The starting design is a 67-residue minibinder that lays a strand, a long loop and two helices against its target, a DUF1795 domain-containing protein from Amycolatopsis. All structures and binding outcomes here are computed, and none has been measured.

Target sequence: MVATIPVPIEFSLPEGWRSVPPDAVNAEEVAFVALRPPSLKGFTPNITITGELQDRGVPLSQLADEALERLRRGAPDAQLGRRNEVGSADNPGLTQAVRMSLLLDDKPEQLVQLQVFLGMRDTRDESRYAVLQIVLSALAEQFSQVVGDFQNFLSTIRPEGAR

Starting binder: ESRWIRLNGALFNPETGRYLYPSDFENPYEDGRVSWRDFIAEILQAIESFFEGADSPEARLEAILSP

The two are predicted to dock like this:
Amino acid sequence: MVATIPVPIEFSLPEGWRSVPPDAVNAEEVAFVALRPPSLKGFTPNITITGELQDRGVPLSQLADEALERLRRGAPDAQLGRRNEVGSADNPGLTQAVRMSLLLDDKPEQLVQLQVFLGMRDTRDESRYAVLQIVLSALAEQFSQVVGDFQNFLSTIRPEGAR
Amino acid sequence: ESRWIRLNGALFNPETGRYLYPSDFENPYEDGRVSWRDFIAEILQAIESFFEGADSPEARLEAILSP
Repeated sequence: MVATIPVPIEFSLPEGWRSVPPDAVNAEEVAFVALRPPSLKGFTPNITITGELQDRGVPLSQLADEALERLRRGAPDAQLGRRNEVGSADNPGLTQAVRMSLLLDDKPEQLVQLQVFLGMRDTRDESRYAVLQIVLSALAEQFSQVVGDFQNFLSTIRPEGAR
Repeated sequence: ESRWIRLNGALFNPETGRYLYPSDFENPYEDGRVSWRDFIAEILQAIESFFEGADSPEARLEAILSP
């Protein structure tokens, strides 16, 4: 299983963010990683992008539930906060917040993720459907400092050639 | 002509600061039924709706984490 972005996108990073190779941060399953230094307690806020082809019958809520269950394998206390669904049948969107505990230098810390799922159909083959997952990760005490950057980042994303 | 260099899993244009992740998937917005700009605006609005009524950083965090 290879994490790729199956839809062509362009984007910019917000000021203070920089890309890193996904394998340099043990994130080989994601297609793109950006970090926002400095770290706090050994954790650096980050944005990741991944994407997969999916069957068109799969609701984004099912994928979001599966994402939560995967987090629970490493953080059993992972818990859903708010979730919203928007968009249309052809282009659904879902946003959700998740909190969980991490041990950083043997101390429990609270991590927050703001996850965005975007569904897109292939205009060449309507049976092909892609879902992008875009995730902000930050410690609870870092979150308010970076959530605006994440919103700015999302505003820069566009499909290649969609001007 | 802009030059794209490979950087960290994507292509990067150092003159513009933009990243590009190419794919053979055709642009889904060419038929004009849904604008990408409007779709992203809905996503951003959905995120902001998490914070309705919250007027401090602590309140904003609490609001988004409440089920």

The binder's third strand pairs with the target's Ile9 and Phe11, and the loop after it sets Phe25 among the target's Val7, Pro8 and Ala130. Its first helix crosses the target's sheet near Thr95 and Leu118, while its second reaches the target's Phe143. Each round mutates the best design so far, the incumbent, and is judged against it.

Round 1 tries P28V, and predicted binding remains comparable. The binder's loop proline rests against the target's Met120 and Thr123, whereas valine touches Asp122. One small nonpolar contact seems as good as another here, and the starting design stays the incumbent.

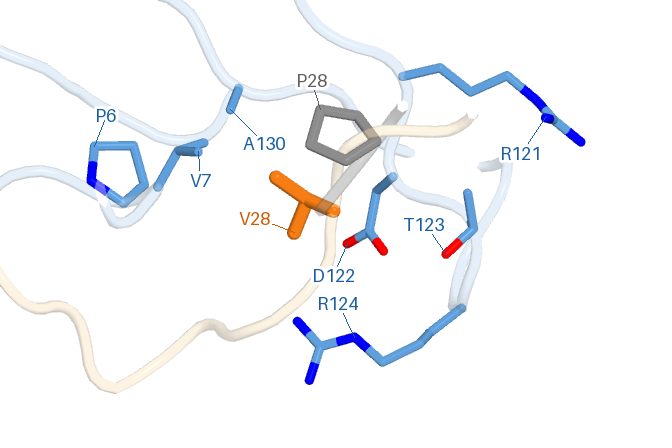
P28V near the target's Asp122 and Thr123, with the old binder laid onto the new pose, the old side chain gray, the new one orange and target residues blue. Dashes in these pictures mark polar contacts in a single prediction; the text follows the consensus of the predictions, so the two can differ.

Round 2 makes Y19F, and the modelled variant is seemingly no different as a binder. Removing the hydroxyl costs a hydrogen bond to the target's Ser19, but the strand pairing holds and the ring still meets the target's Phe11, Leu13 and Phe32. The hydroxyl looks dispensable in this setting. Tyrosine stays.

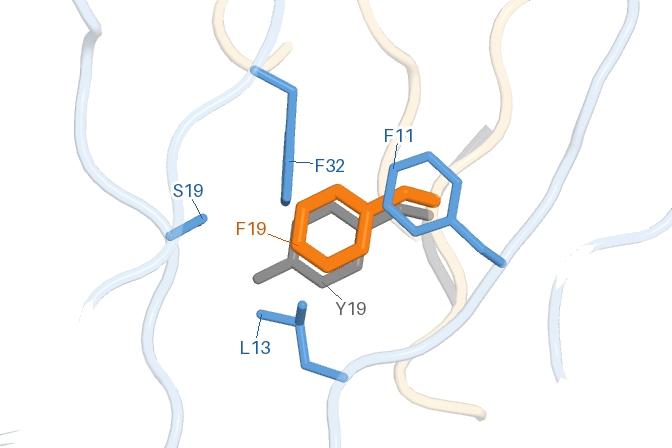
Y19F among the target's Phe11, Leu13, Ser19 and Phe32.

In round 3, the model says L20R strengthens the interface. Leucine on this binder strand lies against the target's Glu10 and Glu160, with nothing to offer their negative charges. Arginine forms salt bridges with both, which probably explains the gain. L20R is carried forward.

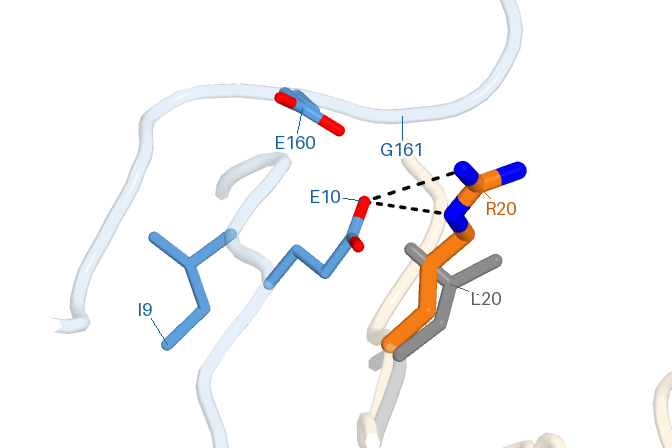
L20R beside the target's Glu10 and Glu160.

Round 4 brings F39Q to the first helix, and computed binding is about the same. Phenylalanine covers the target's Gly87, Asn91, Pro92, Gly93 and Leu118. Glutamine covers less but hydrogen-bonds to the target backbone at Asn91, Pro92 and Gly119. The new bonds may just offset the lost packing, and the incumbent stands.

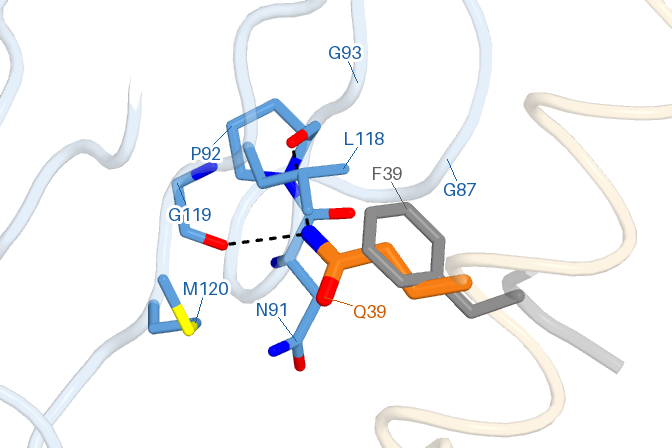
F39Q near the target's Asn91, Pro92, Leu118 and Gly119.

Round 5 combines E26D, Y29H, I47M and L61V, and the modelled variant is a weaker binder. Asp26 gains a salt bridge to the target's Arg124 but sits near the like-charged Asp122. His29 loses tyrosine's hold on the target's Asn91 and Pro159, Met47 trades the target's Thr95 for Phe150 and Leu154, and the shorter Val61 falls away from the target's Val112 and Ala140. Any of these could contribute, and none is kept.

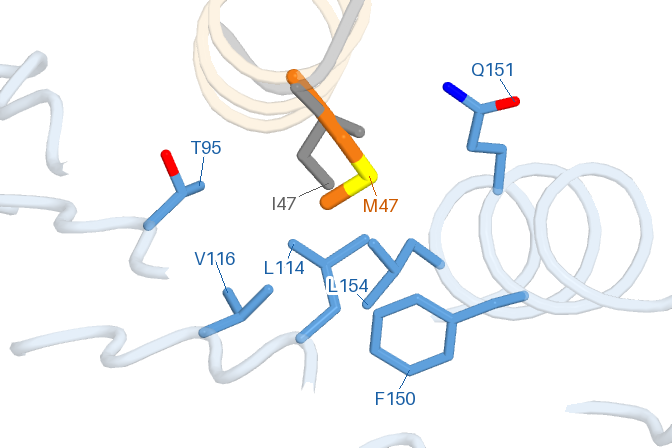
I47M among the target's Thr95, Leu114, Phe150 and Leu154.

Round 6 pairs N8D with F50M, and the model leaves the interface about as strong as before. Asp8 keeps one of asparagine's hydrogen bonds to the target's Ser19. Met50 gives up the target's Arg83 and Asn84 but still lies on Thr95 and Leu114, suggesting that a flexible hydrophobic chain can stand in for the ring. The incumbent is unchanged.

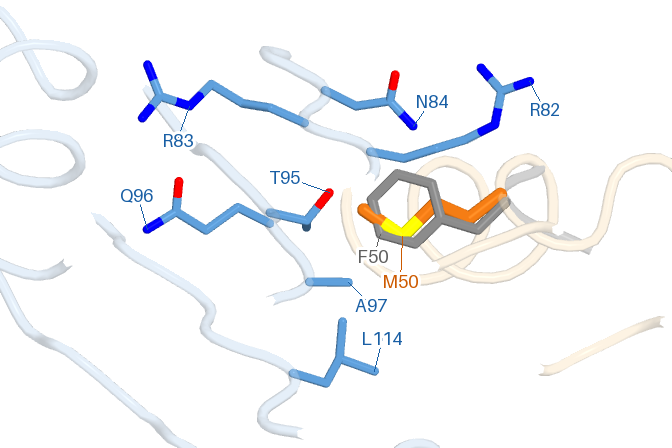
F50M over the target's Arg82, Thr95 and Leu114.

With R20Y, S23I, F51I and I64Y in round 7, predicted binding deteriorates. Tyr20 hydrogen-bonds to the target's Glu160 but forfeits both salt bridges, and Ile23 cannot make serine's bond to the target's Pro6 backbone. Ile51 loses the target's Phe143, while Tyr64 leaves the target's Ala97 and Leu114 and reaches Val147. Lost polar pairing is a plausible cause, though nothing isolates it. The set is dropped.

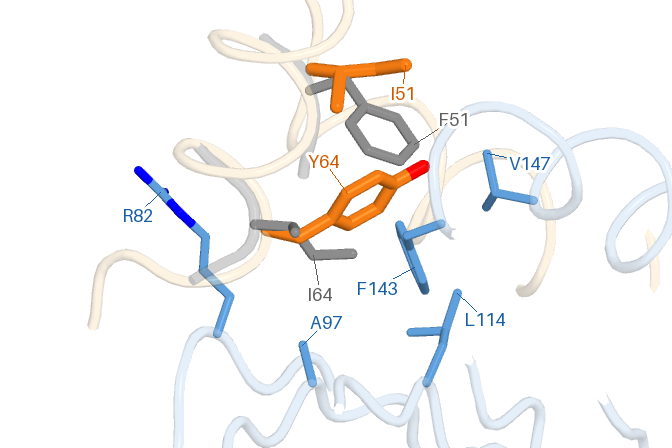
I64Y and F51I near the target's Leu114, Phe143 and Val147.

Round 8 tests Y19L, E26D, F39W and L44E, and the variant is modelled as a far weaker binder. Leu19 loses the target's Ser19, Asp26 again approaches both Arg124 and Asp122 on the target, and Trp39 shifts toward the target's Met120. Glu44 abandons the target's Leu154 and Ser155, putting a charge where leucine supplied nonpolar packing. That looks costly, but the blame cannot be divided, and all four are discarded.

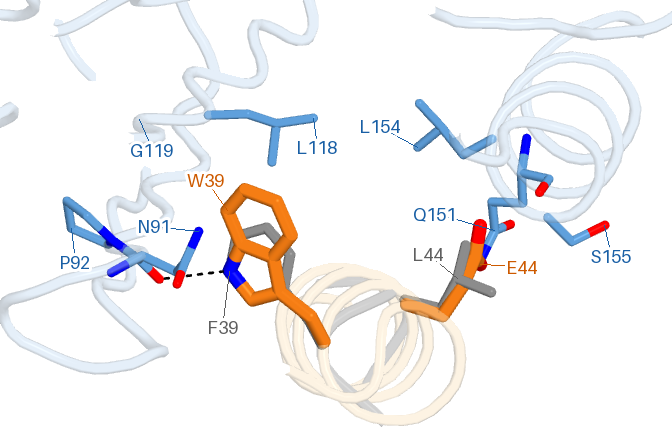
F39W and L44E near the target's Asn91, Leu118, Gln151 and Leu154.

In round 9, the model says F25T weakens the interface. The binder's phenylalanine fills a pocket lined by the target's Val7, Pro8, Leu53, Met120 and Ala130, among others. Threonine manages only a hydrogen bond to the target's Pro6 backbone, apparently poor compensation for an emptied pocket. Phe25 stays.

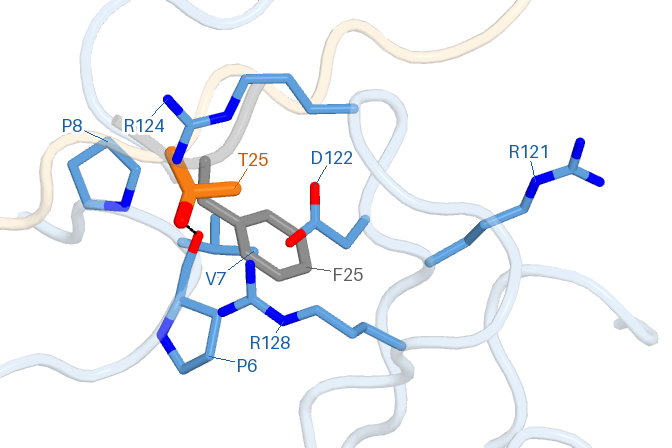
F25T near the target's Pro6, Val7, Pro8 and Arg128.

After V34I in round 10, predicted binding is essentially unchanged. Either side chain only grazes the target's Asn91 from a binder loop, so the extra carbon seems to have little to work with. Valine is retained.

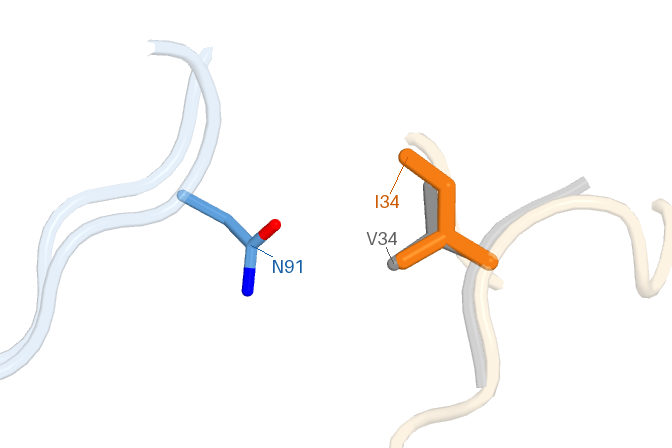
V34I beside the target's Asn91.

Round 11 joins F39Y and I64A, and the modelled variant is seemingly a stronger binder. Tyr39 keeps a ring against the target's Asn91, Pro92 and Leu118 and adds hydrogen bonds to the backbone of Pro92 and Gly119. Ala64 sheds isoleucine's packing but preserves its backbone bond to the target's Arg82, and the binder's Phe50 picks up the vacated Ala97 on the target. Tyrosine may unite what phenylalanine and glutamine each offered, though neither mutation is tested alone. Both join the incumbent.

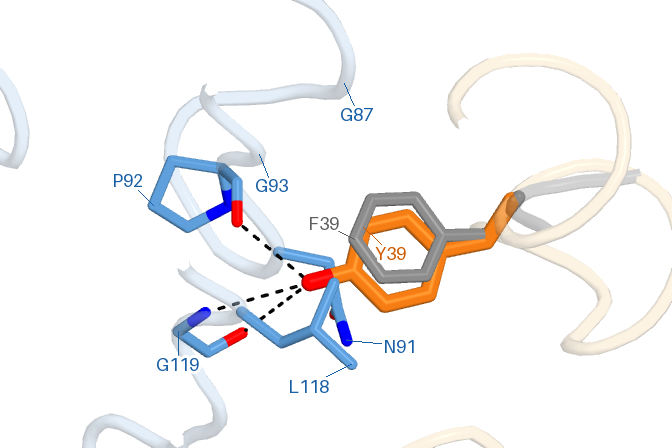
F39Y near the target's Asn91, Pro92, Leu118 and Gly119.

Round 12 applies R20L and L61Y, which the model says weaken the interface. Leu20 gives up the salt bridges to the target's Glu10 and Glu160, while Tyr61 touches the same target residues as leucine: Val112, Ala140 and Phe143. Given round 3, the missing charge is the likelier cause. Neither is kept.

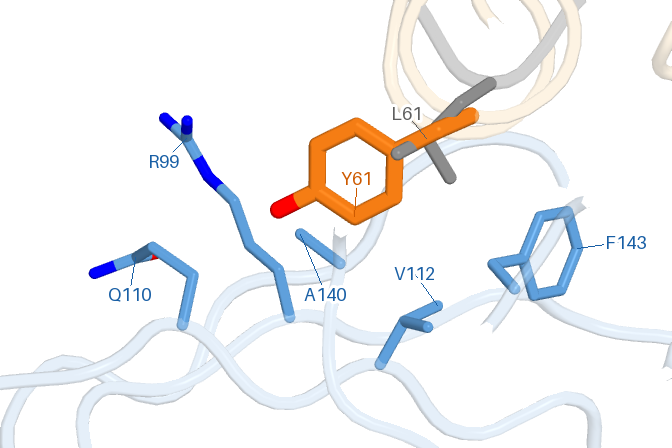
L61Y near the target's Val112, Ala140 and Phe143.

With N8R, Y21F, F50L and S66A in round 13, computed binding remains comparable. Arg8 exchanges a hydrogen bond to the target's Ser19 for a salt bridge to Asp23. Phe21 loses the bond to the target's Ala31 backbone but maintains the strand pairing. Leu50 retreats to the target's Arg82 and Arg83, and position 66 stays peripheral. Gains and losses may cancel, and the incumbent holds.

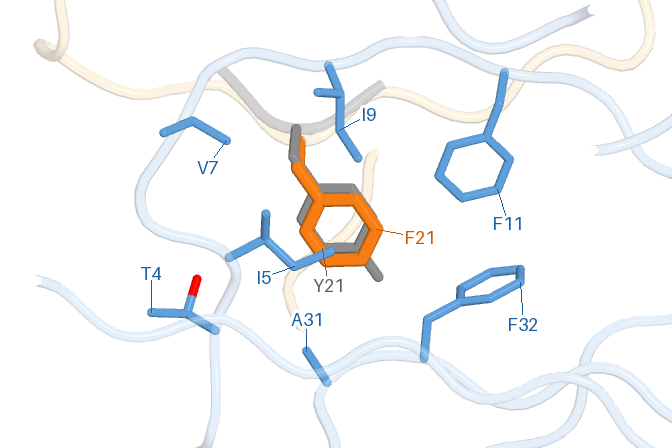
Y21F among the target's Ile5, Ile9, Phe11 and Ala31.

Round 14 introduces R18Y, N27I, W36F and A46S, and the variant is predicted to bind more strongly. Tyr18 surrenders a salt bridge to the target's Glu10 but packs against Arg158, whose charge arginine would tend to repel. Ile27 settles on the target's Pro8, Met120 and Pro159, a nonpolar patch that asparagine hardly uses. Phe36 stays on the target's Ile157, Arg158 and Pro159 without tryptophan's hydrogen bond, and Ser46 adds a bond to the target's Thr95. The credit belongs to the set, and all four are carried forward.

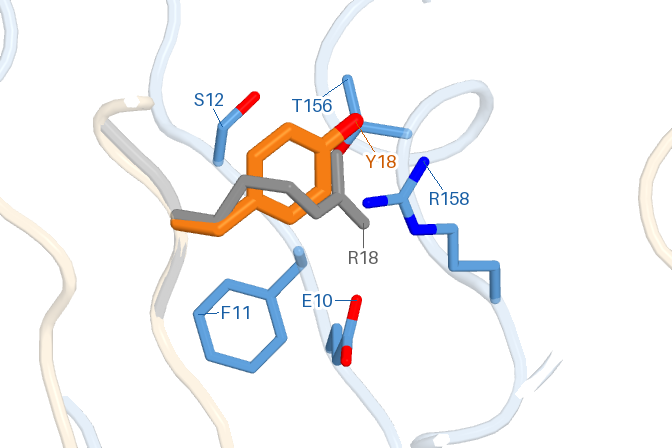
R18Y near the target's Glu10, Ser12 and Arg158.

In round 15, the model says F25Y, Y29E, F50Q and L61D greatly weaken the interface. Tyr25 stays in its pocket and bonds to the surrounding target backbone, while Glu29 loses the target's Ala162. Gln50 withdraws from the target's Thr95, Ala97 and Leu114, and Asp61 makes no lasting contact where leucine met the target's Val112 and Phe143. Polar groups facing these hydrophobic surfaces are the likely trouble, though none is tested singly. The set is rejected.

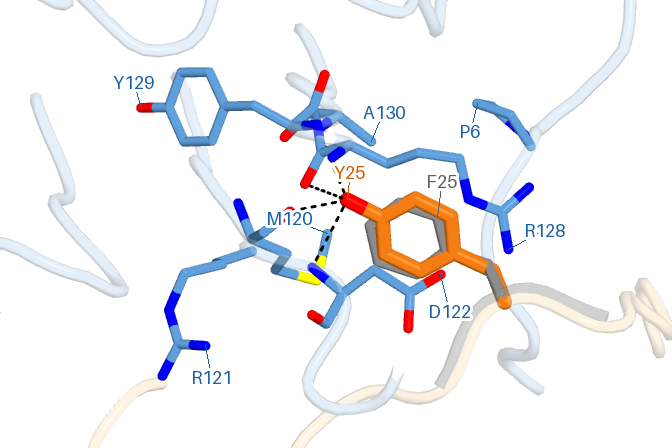
F25Y near the target's Met120, Asp122, Arg128 and Ala130.

Round 16 makes F25W, E26S, Y29M and L44F, and predicted binding holds level. Trp25 occupies much the same pocket, and Ser26 preserves the backbone bonds to the target's Asp122 and Thr123. Met29 matches tyrosine's contacts, while Phe44 keeps the target's Gln151 but loses Leu154 and Ser155. Retaining bulk in the pocket may be why the set is tolerated. The incumbent remains.

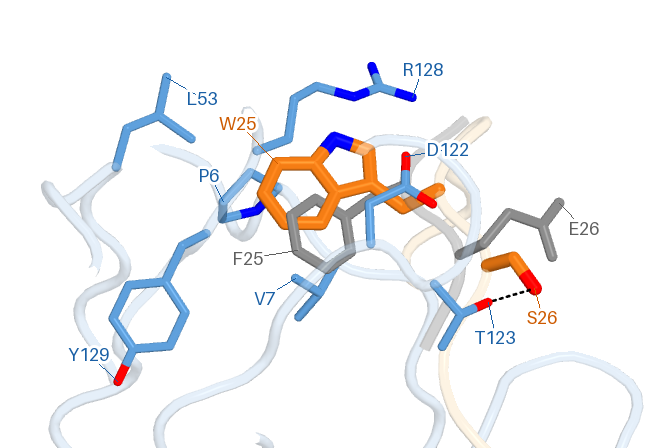
F25W and E26S near the target's Val7, Leu53, Asp122 and Thr123.

Round 17 tries Y19F with I40T, and the modelled variant is seemingly a weaker binder. Phe19 again loses only the hydrogen bond to the target's Ser19. Ile40 merely brushes the target's Leu118, Leu154, Ser155 and Ile157, and threonine brushes just Ile157. Round 2 points suspicion at I40T, but the background has changed and such faint contacts do not explain the drop. Both are discarded.

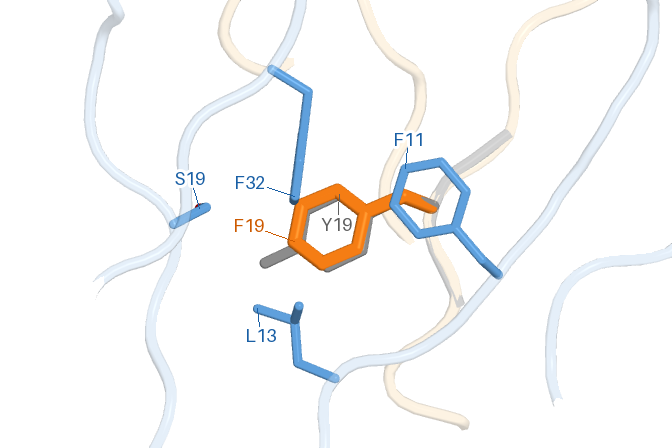
Y19F with the target's Phe11, Leu13, Ser19 and Phe32.

In round 18, the model says Y18R and F50M leave the interface about as strong. Arg18 regains its salt bridge to the target's Glu10, along with its unfavorable neighbor Arg158. Met50 still lies on the target's Arg82, Thr95 and Gln96, with less reach than the ring. Since F50M was also tolerated in round 6, this hints that R18Y was not the main source of round 14's gain. The incumbent stays.

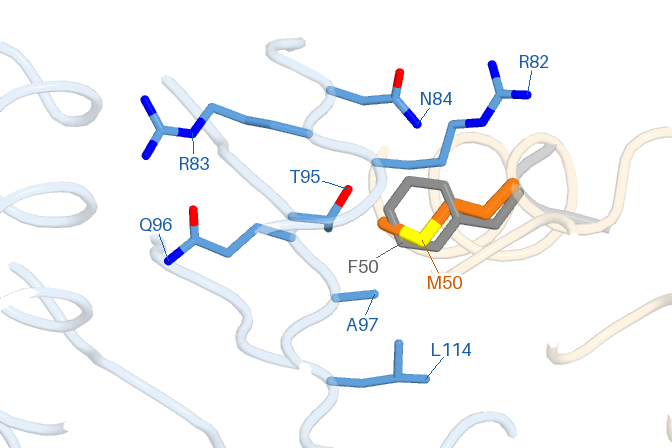
F50M near the target's Arg82, Thr95 and Gln96.

The best design overall is the one from round 14, carrying R18Y, L20R, N27I, W36F, F39Y, A46S and I64A. It has a confidently modelled interface and is predicted to bind far better than the start.

Final binder: ESRWIRLNGALFNPETGYYRYPSDFEIPYEDGRVSFRDYIAEILQSIESFFEGADSPEARLEAALSP

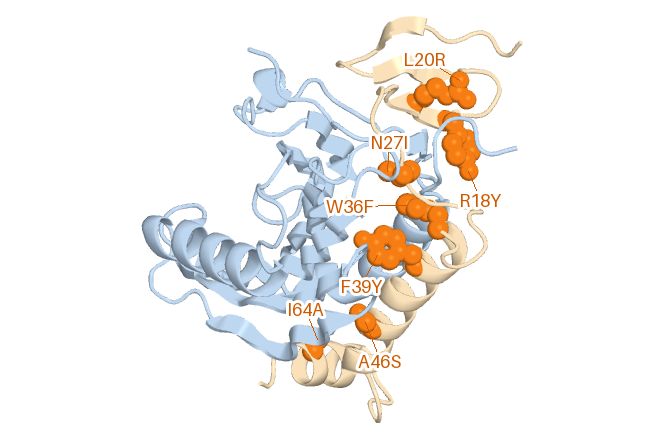
The final complex, with the target pale blue, the binder pale orange and the side chains that differ from the start as orange spheres.

The predictions favor a binder that pairs its strand with the target's Ile9 and Phe11, with aromatic rings at binder positions 19 and 21. The clearest preferences are arginine at 20, facing the target's Glu10 and Glu160, and a large aromatic at 25 to fill the pocket by the target's Val7 and Ala130. With less certainty, since they arrive in groups, the predictions favor tyrosine at 39 to reach the target's backbone, isoleucine at 27, phenylalanine at 36, serine at 46 and alanine at 64.

Along the helices, the favored designs keep binder positions 40, 43, 44, 47, 50, 51 and 61 hydrophobic, while positions 8, 18, 28 and 34 appear more forgiving. The predictions argue against shrinking the side chain at 25 or removing the positive charge at 20. More tentatively, they also disfavor acids at 44 and 61 and glutamine at 50, where the target seems to want nonpolar packing.